Mutating an antibody Fv against a Moorella DUF6431 protein

The starting design was an antibody Fv, a paired heavy and light variable domain, set against a DUF6431 domain-containing protein from Moorella. The target sequence may cover just one domain of that protein.

Target: MQLIFYTTVSPEEYCRQGKNFPFPKLDYCPNCRIKVPPQKHGFFDRNAITADFSGRILIRRYYCQYCHTTFSYLPSFCLPHFQYWLE

Starting design: VH: EVQLVESGGGLVKPGGSLRLSCAASGFTVDDYYMHWVRQAPGKGLEWVSSIDRYDDDTYYADSVKGRFTISRDNSGNSLFLQMNSLRVEDTAVYYCARLNEREDDSGHYEYFDNWGQGTLVTVSS VL: QSVLTQTPSASGTPGQRVTISCSGSRSNIGYSGAYWFQQFPGAAPQLLIYRDDKRPSGVPARFSGSKSDTSASLAISGLRSEDEAHYYCAAWDGSRNAWVFGGGTKVTVL

A model of the two together, with the target as the first chain:
């Protein structure tokens, strides 16, 4: 499952900050709506290629122990095309 | 093949400090959530601290916050627990434990699959 | 004091069924489900049941778990002398952001 968070931070700056990026907090599970913050579940990295950027980005992951769902927390500059980041 | 071996326990006076080590083999310590769980003599299990994989986020039981520090050294494949300002109620066997994960069509599951033998910490005057 | 409440002891004769209870809350058993560990004297705990009713490979089918709302049970059918041990329930507590354990149940085989 994928989540998008809004950011005005450029892809270059996002990459520079890496795992120190101040990801917006999740106060509840976006899948099952339980009001318990999902557990942090590490990162994975992807190549990211856009017209103005080429590099690797870290994607924050979460896990909800209630509904057993993992999800990826993507920055809004991945919109509208998910495939740009996966390729 | 997977083994966890704790060391560094011993006798210490209240207010003292002690550093526990957990040597891991058969896996890379940075790839797993790692935990310290303790058991006072004749009592039940109590979770103490955890360290997240990759991002080194740390978590502590309220009873040890500000006094204990969990860390790891990936070059030596080891987990540590620095214990400061020790109290008599910290007397326990301290276990190092690995949280493993399994995923199937029904969901994602996490569980403690490997524990060390434990190391005894005695806090006494 | 343990966050999860277990009765301190249970007993049975060989072949009987023994049930152990564990009481929690919406933030722990009602959230993550229940986990069960077996601990023999002088040994580390071993996982017996995960997520309410799931058995890892190698755990005999006579061990079974269940959950109802915020409480969990472990049943041992066909009780054997080698089942004499301490049994602990556990859960992830989503509001404490921590693992929580019960105080344990000593099972005695008569």
């Amino acid at each position: 499952m994928q989540l998008i968070f809004y950011t005005t931070v450029s892809p270059e700056e996002y990459c520079r900050q890496g795992k120190n990026f101040p990801f917006p907090k999740l106060d509840y599970c976006p899948n099952c709506r339980i009001k318990v913050p999902p557990q942090k579940h590490g990162f994975f990295d992807r190549n990211a290629i856009t017209a103005d950027f080429s590099g690797r980005i870290l994607i924050r992951r979460y896990y909800c122990q209630y509904c057993h769902t993992t999800f990826s927390y993507l920055p809004s500059f991945c919109l509208p095309h998910f495939q740009y980041w996966l390729e | 093949e997977v083994q966890l071996v704790e060391s560094g326990g011993g006798l210490v006076k209240p207010g003292g400090s002690l550093r526990l080590s957990c040597a891991a083999s058969g896996f890379t310590v940075d790839d797993y959530y790692m935990h310290w769980v303790r058991q006072a003599p004749g009592k039940g299990l109590e979770w103490v601290s955890s360290i997240d994989r990759y991002d080194d986020d740390t978590y502590y039981a309220d009873s040890v916050k500000g006094r204990f520090t969990i860390s790891r050294d990936n070059s030596g494949n080891s987990l540590f627990l620095q214990m400061n300002s020790l109290r008599v109620e910290d007397t326990a066997v301290y276990y190092c434990a690995r949280l493993n994960e399994r995923e199937d069509d029904s969901g994602h599951y996490e569980y403690f699959d490997n524990w060390g033998q434990g190391t005894l910490v005695t806090v006494s005057s | 004091q343990s966050v999860l409440t277990q009765t301190p002891s249970a007993s049975g004769t060989p072949g009987q069924r023994v049930t152990i209870s564990c009481s929690g809350s919406r933030s722990n058993i009602g959230y993550s489900g229940a986990y069960w560990f077996q601990q023999f004297p002088g040994a580390a705990p071993q996982l017996l049941i995960y997520r309410d009713d799931k058995r890892p490979s190698g755990v005999p089918a006579r061990f079974s778990g269940s959950k109802s709302d915020t409480s969990a049970s472990l049943a041992i059918s066909g009780l054997r002398s080698e089942d004499e041990a301490h049994y602990y329930c556990a859960a992830w507590d989503g509001s404490r952001n921590a693992w929580v354990f019960g105080g344990g149940t000593k099972v005695t085989v008569l």

All structures and binding effects described here came from computational prediction, and none was measured in a laboratory. Residues are numbered sequentially along each chain, not by an antibody convention. Binder residues are marked heavy or light, and unmarked residues belong to the target.

The heavy chain's CDR-H2 loop lay along the target strand running from Q39 to F43. Heavy R53 hydrogen-bonded to H41, heavy Y54 reached K19 with its backbone, and heavy D55 and D57 formed salt bridges with R60 and K40, respectively. Nearby, heavy Y33 rested against Q39.

In CDR-H3, heavy E101 hydrogen-bonded to H41, while heavy H108, Y109 and E110 covered the strand residues Y63, H68 and T70. The light chain mainly met loops: light Y31 nestled against I34, V36, Q65 and Y66, light W92 leaned on Q65, and light R51 hydrogen-bonded to H68 and to the backbone of Q65 and Y66.

Mutant 1. Here is what light G33D did to this binder: it left predicted affinity about the same. The glycine, in CDR-L1, had made no consistent contact, whereas the aspartate lay against H68 and hydrogen-bonded to it. However, light R51 lost those same interactions with H68. One partner seems simply to have replaced another, which shows why a new contact must be weighed against what it displaces. The starting design remained the best design so far.

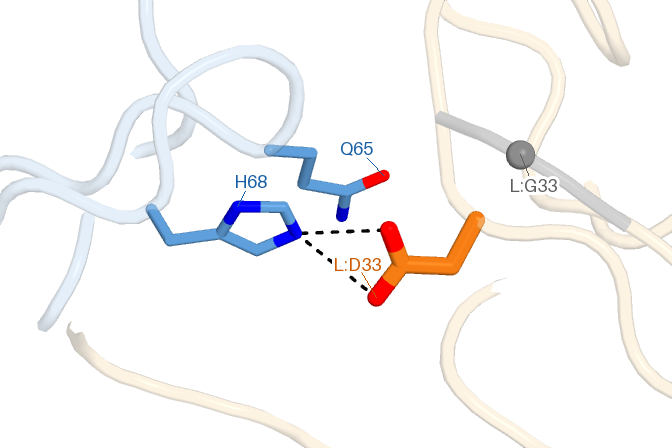
Light G33D near target Q65 and H68, with the old side chain in gray, the new one in orange and target residues in blue. Only one of the repeated predictions is pictured each time, with dashes for its possible hydrogen bonds; only those that persist from model to model count as bonds in the text.

Mutant 2. Given heavy D55A, predicted binding to the target dropped. The aspartate had rested against F43 and paired with R60, and with alanine there the Fv could not be placed reliably. Alanine offers neither a charge nor a side-chain hydrogen bond, so the loss may reflect leaving this polar patch without a partner. The mutation was not kept.

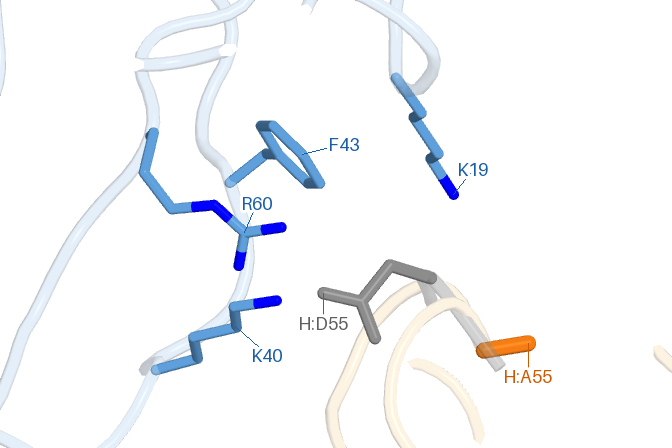
Heavy D55A with target K19, K40, F43 and R60.

Mutant 3. The outcome of heavy D52E was a predicted gain in binding. This CDR-H2 aspartate had only grazed K40, but the glutamate settled against it. Elsewhere, heavy H108 gained a hydrogen bond to H41 and light S32 moved against Q65. Glutamate carries the same charge on a side chain one carbon longer, and that reach probably suited a lysine lying just too far away. This mutant became the best design so far.

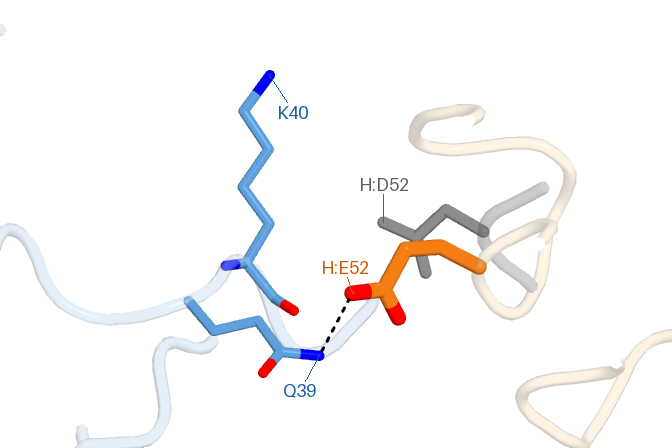
Heavy D52E with target Q39 and K40.

Mutant 4. Once the binder acquired light W92Y, the complex was predicted to be more stable. Both rings lay against Q65 from CDR-L3, so the visible gains were on the other chain: heavy Y33 now hydrogen-bonded to the backbone of K40, and heavy E52 to that of H41. The smaller ring may have let the Fv sit more snugly along that strand. The mutation was carried forward with heavy D52E.

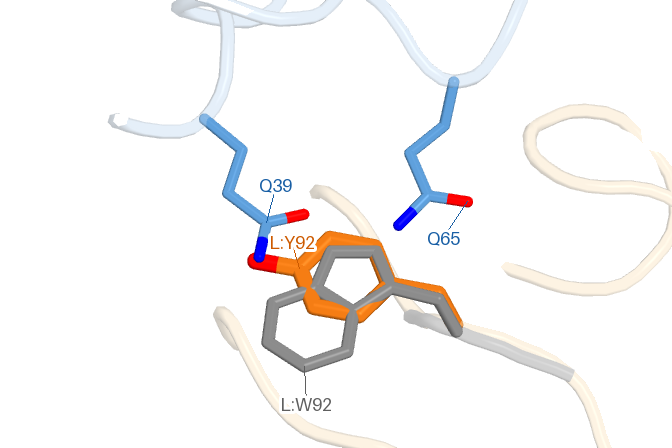
Light W92Y with target Q39 and Q65.

Mutant 5. For the light S32K mutant, predicted affinity fell sharply relative to the best design so far. The serine had only brushed Q65, and the lysine version had no dependable binding position. That faint contact does not explain so large a loss, although a bigger side chain may have crowded the loop next to light Y31. The serine stayed.

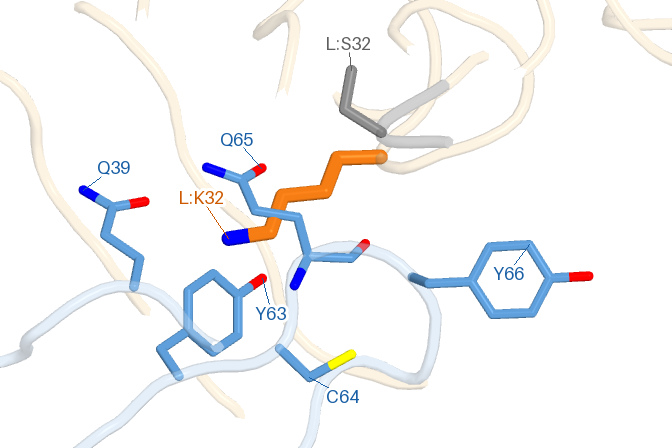
Light S32K, laid onto the earlier design's pose, with target Q39, Y63, C64, Q65 and Y66.

Mutant 6. Here is what heavy Y109E did: it greatly lowered predicted affinity. The CDR-H3 tyrosine had lain against H68, whereas the glutamate left H68 and only skimmed Y63. Light R51 also lost its hydrogen bond to the backbone of Y66. A flat aromatic ring can cover a histidine in a way that a flexible acid cannot, and it may have steadied the neighbouring light-chain contact too. The mutation was discarded.

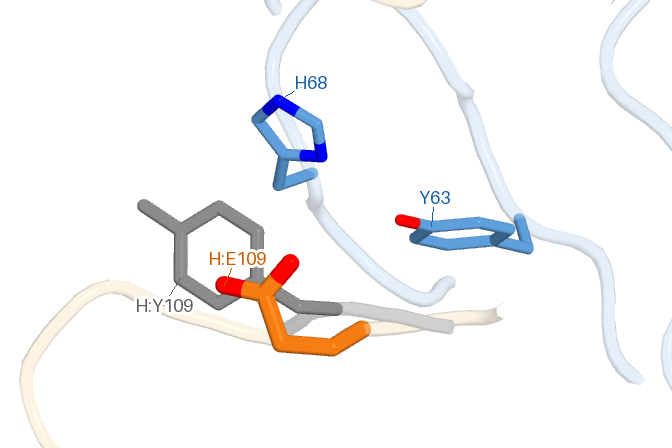
Heavy Y109E with target Y63 and H68.

Mutant 7. Given heavy Y54E and light G94L together, predicted binding dropped steeply. Heavy Y54 had made a backbone hydrogen bond to K19, and light G94, in CDR-L3, had been just within reach of V36. The mutant's placement was too uncertain to read new contacts. Either mutation could have been responsible, since one added charge to an already acidic loop and the other replaced a glycine that may have allowed a tight turn. Neither was kept.

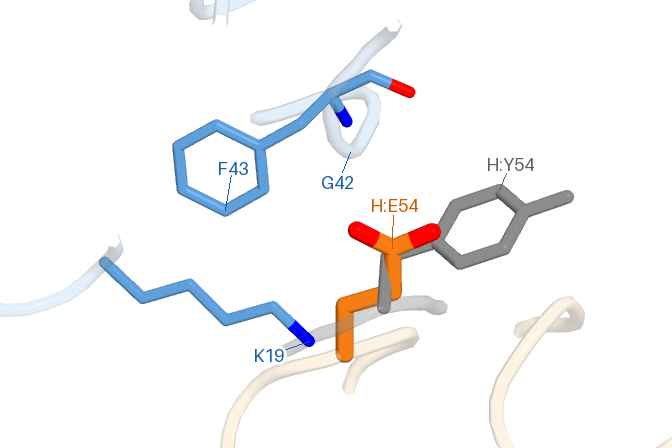
Heavy Y54E with target K19, G42 and F43.

Mutant 8. The outcome of light S32I with light R51S was a large predicted loss of binding. Light R51, in CDR-L2, had lain against H68 and hydrogen-bonded to it and to the Y66 backbone, a span that serine is too short to cover. Isoleucine meanwhile added bulk at light position 32, beside Q65, as lysine had in mutant 5. No convincing binding arrangement emerged, and the two effects could not be separated. Both mutations were set aside.

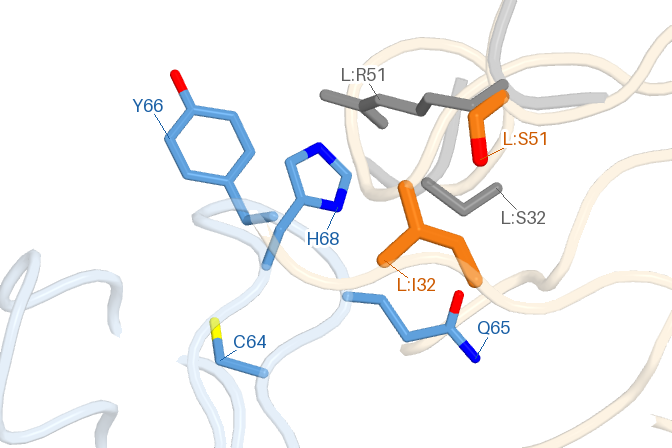
Light R51S and light S32I, laid onto the earlier design's pose, with target C64, Q65, Y66 and H68.

Mutant 9. With heavy R53S, heavy Y54D and light Y31R, the complex was predicted to be far less stable. The original residues had contacted H41, K19 and the patch around I34 and V36, respectively, and the mutant could not be placed with confidence. A charged arginine is a plausible misfit against those greasy target side chains, but the heavy-chain mutations may have mattered as much. The best design so far was unchanged.

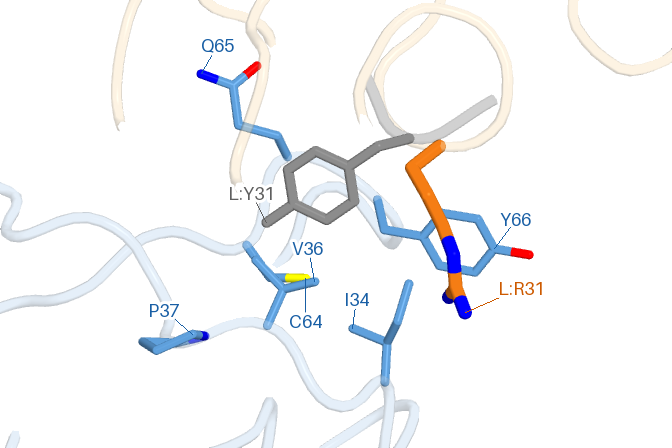
Light Y31R, laid onto the earlier design's pose, with target I34, V36, P37, C64, Q65 and Y66.

Mutant 10. For the mutant combining heavy Y54H and heavy D55S, predicted affinity rose. The histidine kept the backbone bond to K19 and added a hydrogen bond to the backbone of F43. The serine stayed against F43 but gave up the salt bridge to R60, which heavy D57 took over. An acid at heavy position 55 was therefore dispensable in this setting, and serine's hydroxyl may suit the site better than the alanine of mutant 2. Both mutations were carried forward, with the credit undivided.

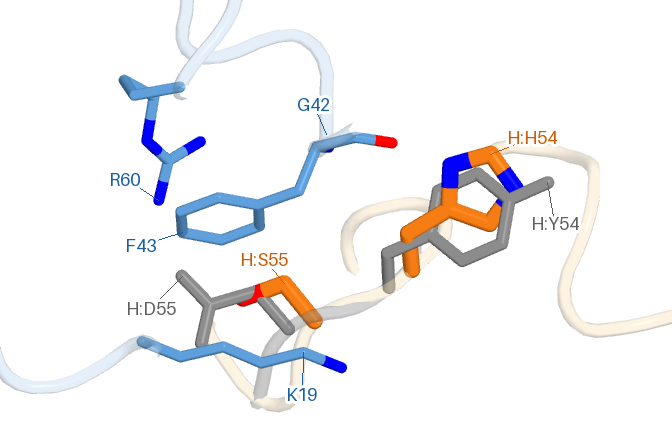
Heavy Y54H and heavy D55S with target K19, G42, F43 and R60.

Mutant 11. Here is what heavy H54F and heavy E110Y did together: they lowered predicted affinity. The phenylalanine rested against F43 but lost the hydrogen bonds to K19 and the F43 backbone. The tyrosine kept the glutamate's hydrogen bond to H41 and contact with Y63 while also leaning on H41, and heavy R53 gained a bond to the H41 backbone. The extra ring contacts perhaps failed to repay the polar losses at heavy position 54, though neither mutation was tested alone. Both were dropped.

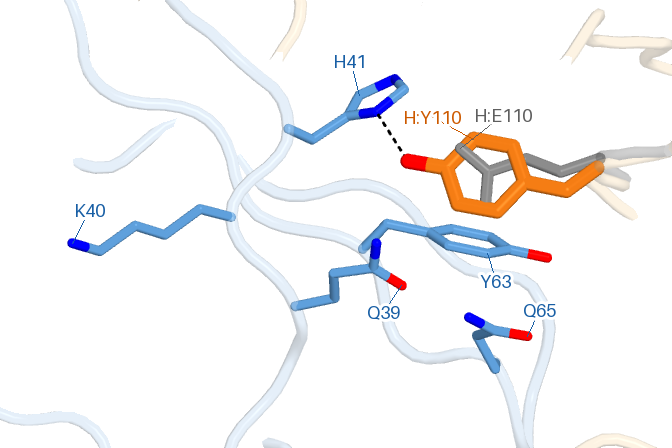
Heavy E110Y with target Q39, K40, H41, Y63 and Q65.

Mutant 12. Given heavy S55D, light Y92W and light W99L, predicted binding dropped a long way, and no reliable placement remained. The first two mutations restored starting residues, replacing the serine against F43 and a tyrosine that now touched both Q39 and Q65. Light W99 had hardly reached Q65, but a large aromatic at the end of CDR-L3 often supports the junction of the two chains. Its removal might therefore have acted indirectly. None of the three was kept.

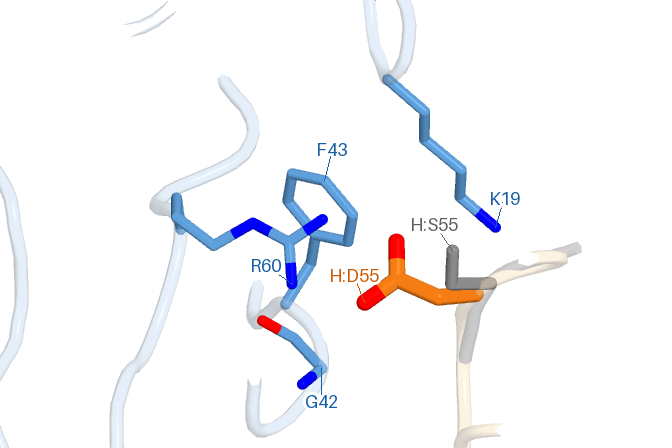
Heavy S55D, laid onto the earlier design's pose, with target K19, G42, F43 and R60.

Mutant 13. The outcome of heavy R53G, heavy G107N and light Y31D was a large predicted loss of binding. These mutations removed the arginine that hydrogen-bonded to H41, enlarged a CDR-H3 glycine at the fringe of H68, and put an acid in place of the ring against I34 and V36. The mutant had no trustworthy position on the target. As in mutant 9, heavy R53 and light Y31 were lost together, so neither could be singled out. The mutant was discarded.

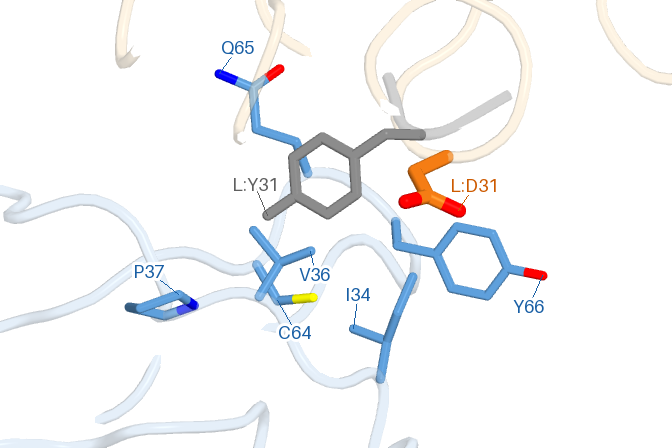
Light Y31D, laid onto the earlier design's pose, with target I34, V36, P37, C64, Q65 and Y66.

Mutant 14. Once the binder acquired heavy E52Q, R53A and H54F, the complex was expected to be much less stable. By this stage heavy E52 lay against K40 and G42, hydrogen-bonded to the backbone of H41 and G42, and formed a salt bridge with R60. Glutamine lacks that charge, alanine cannot replace the arginine's bond to H41, and phenylalanine has no polar ring atoms. The mutant's placement was uncertain, plausibly because so much of CDR-H2's polar grip went at once. It was not pursued.

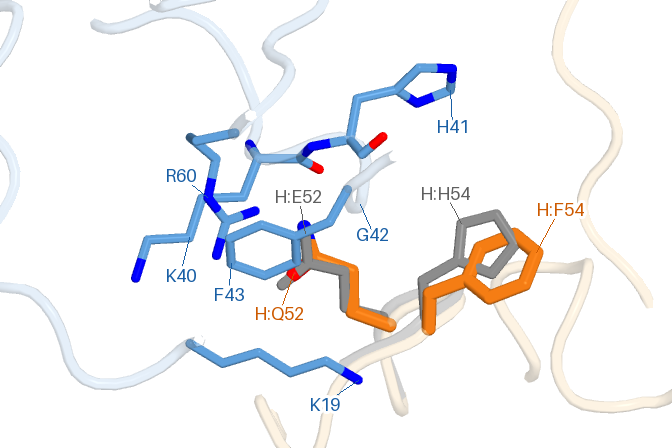
Heavy E52Q and heavy H54F, laid onto the earlier design's pose, with target K19, K40, H41, G42, F43 and R60.

Mutant 15. For the mutant with heavy R53K, heavy E110T and light Y35F, predicted affinity rose. The lysine preserved the arginine's interactions with H41 and also met G42, while heavy H54 settled against G42 and F43. The threonine stayed against Y63 but gave up the glutamate's hydrogen bond to H41. Light position 35, in CDR-L1, went from grazing Q65 to making no regular contact. The slimmer lysine may have let CDR-H2 fit more closely, but the gain belonged to the set, and all three were carried forward.

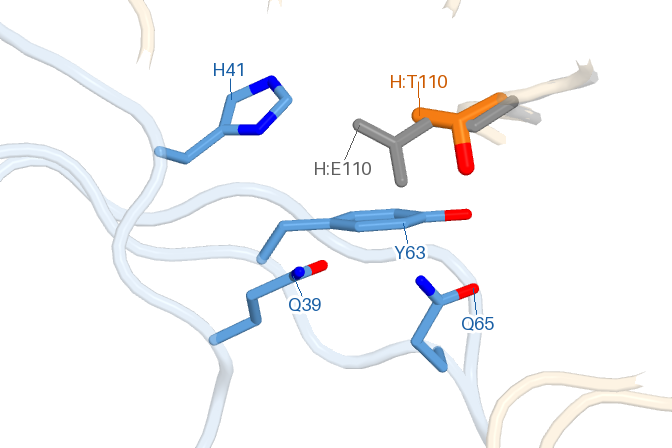
Heavy E110T with target Q39, H41, Y63 and Q65.

Mutant 16. Here is what heavy T110K and light Y31N did: they sharply lowered predicted affinity. The lysine kept the Y63 contact and added hydrogen bonds to Q39 and H41, but heavy Y33 no longer rested against Q39 and K40. The asparagine touched only Y66, abandoning I34, V36 and Q65. New hydrogen bonds apparently did not make up for the lost aromatic coverage, although each mutation's share was unknown. Neither was kept.

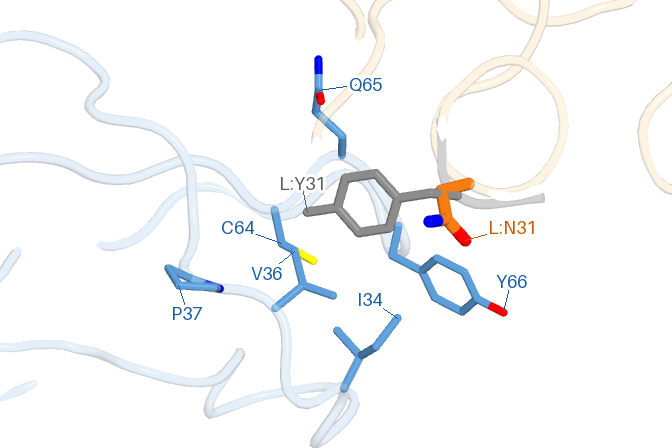
Light Y31N with target I34, V36, P37, C64, Q65 and Y66.

The best design overall was mutant 15, which carried heavy D52E, R53K, Y54H, D55S and E110T, with light Y35F and W92Y. It was predicted to bind far better than the starting design, and its interface was modelled with confidence.

Final design: VH: EVQLVESGGGLVKPGGSLRLSCAASGFTVDDYYMHWVRQAPGKGLEWVSSIEKHSDDTYYADSVKGRFTISRDNSGNSLFLQMNSLRVEDTAVYYCARLNEREDDSGHYTYFDNWGQGTLVTVSS VL: QSVLTQTPSASGTPGQRVTISCSGSRSNIGYSGAFWFQQFPGAAPQLLIYRDDKRPSGVPARFSGSKSDTSASLAISGLRSEDEAHYYCAAYDGSRNAWVFGGGTKVTVL

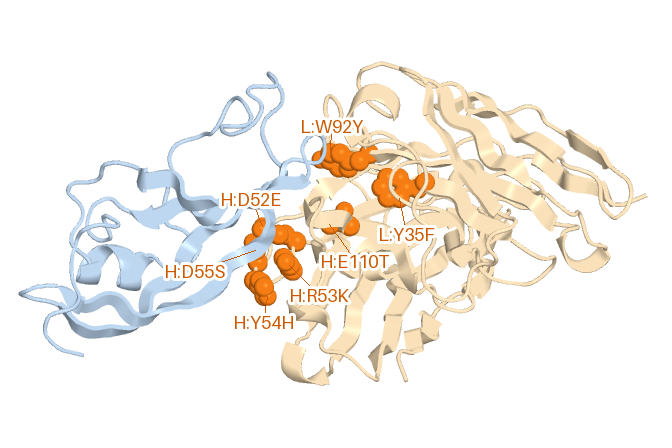
The whole final complex, with the target in pale blue, the binder in pale orange and the side chains that differ from the start as orange spheres.

Along the Q39 to F43 strand and at R60, the predictions favored a close, polar fit. Heavy position 52 did best with the longer acid, glutamate, and heavy D57 paired with both K40 and R60. The best combination had lysine at heavy 53 to reach H41, a hydrogen-bonding histidine at heavy 54 and a small, polar serine at heavy 55. Heavy Y33 and E101, which were never varied, also held this strand.

Around Y63 to T70 and the I34 and V36 loop, the predictions favored rings: tyrosine at heavy 109 against H68, at light 92 against Q39 and Q65, and at light 31 over the hydrophobic patch. Heavy H108 supplied backbone hydrogen bonds, light R51 reached H68, and a compact threonine at heavy 110 was enough against Y63.

The clearest mutations to avoid, because they were tested alone, were glutamate at heavy 109, lysine at light 32 and alanine at heavy 55. Combined mutants also cautioned against replacing light Y31 with a charged or small polar residue, shortening heavy 53 or light 51, and putting an acid or phenylalanine at heavy 54. Throughout, the predictions favored new contacts that left the existing aromatic coverage in place.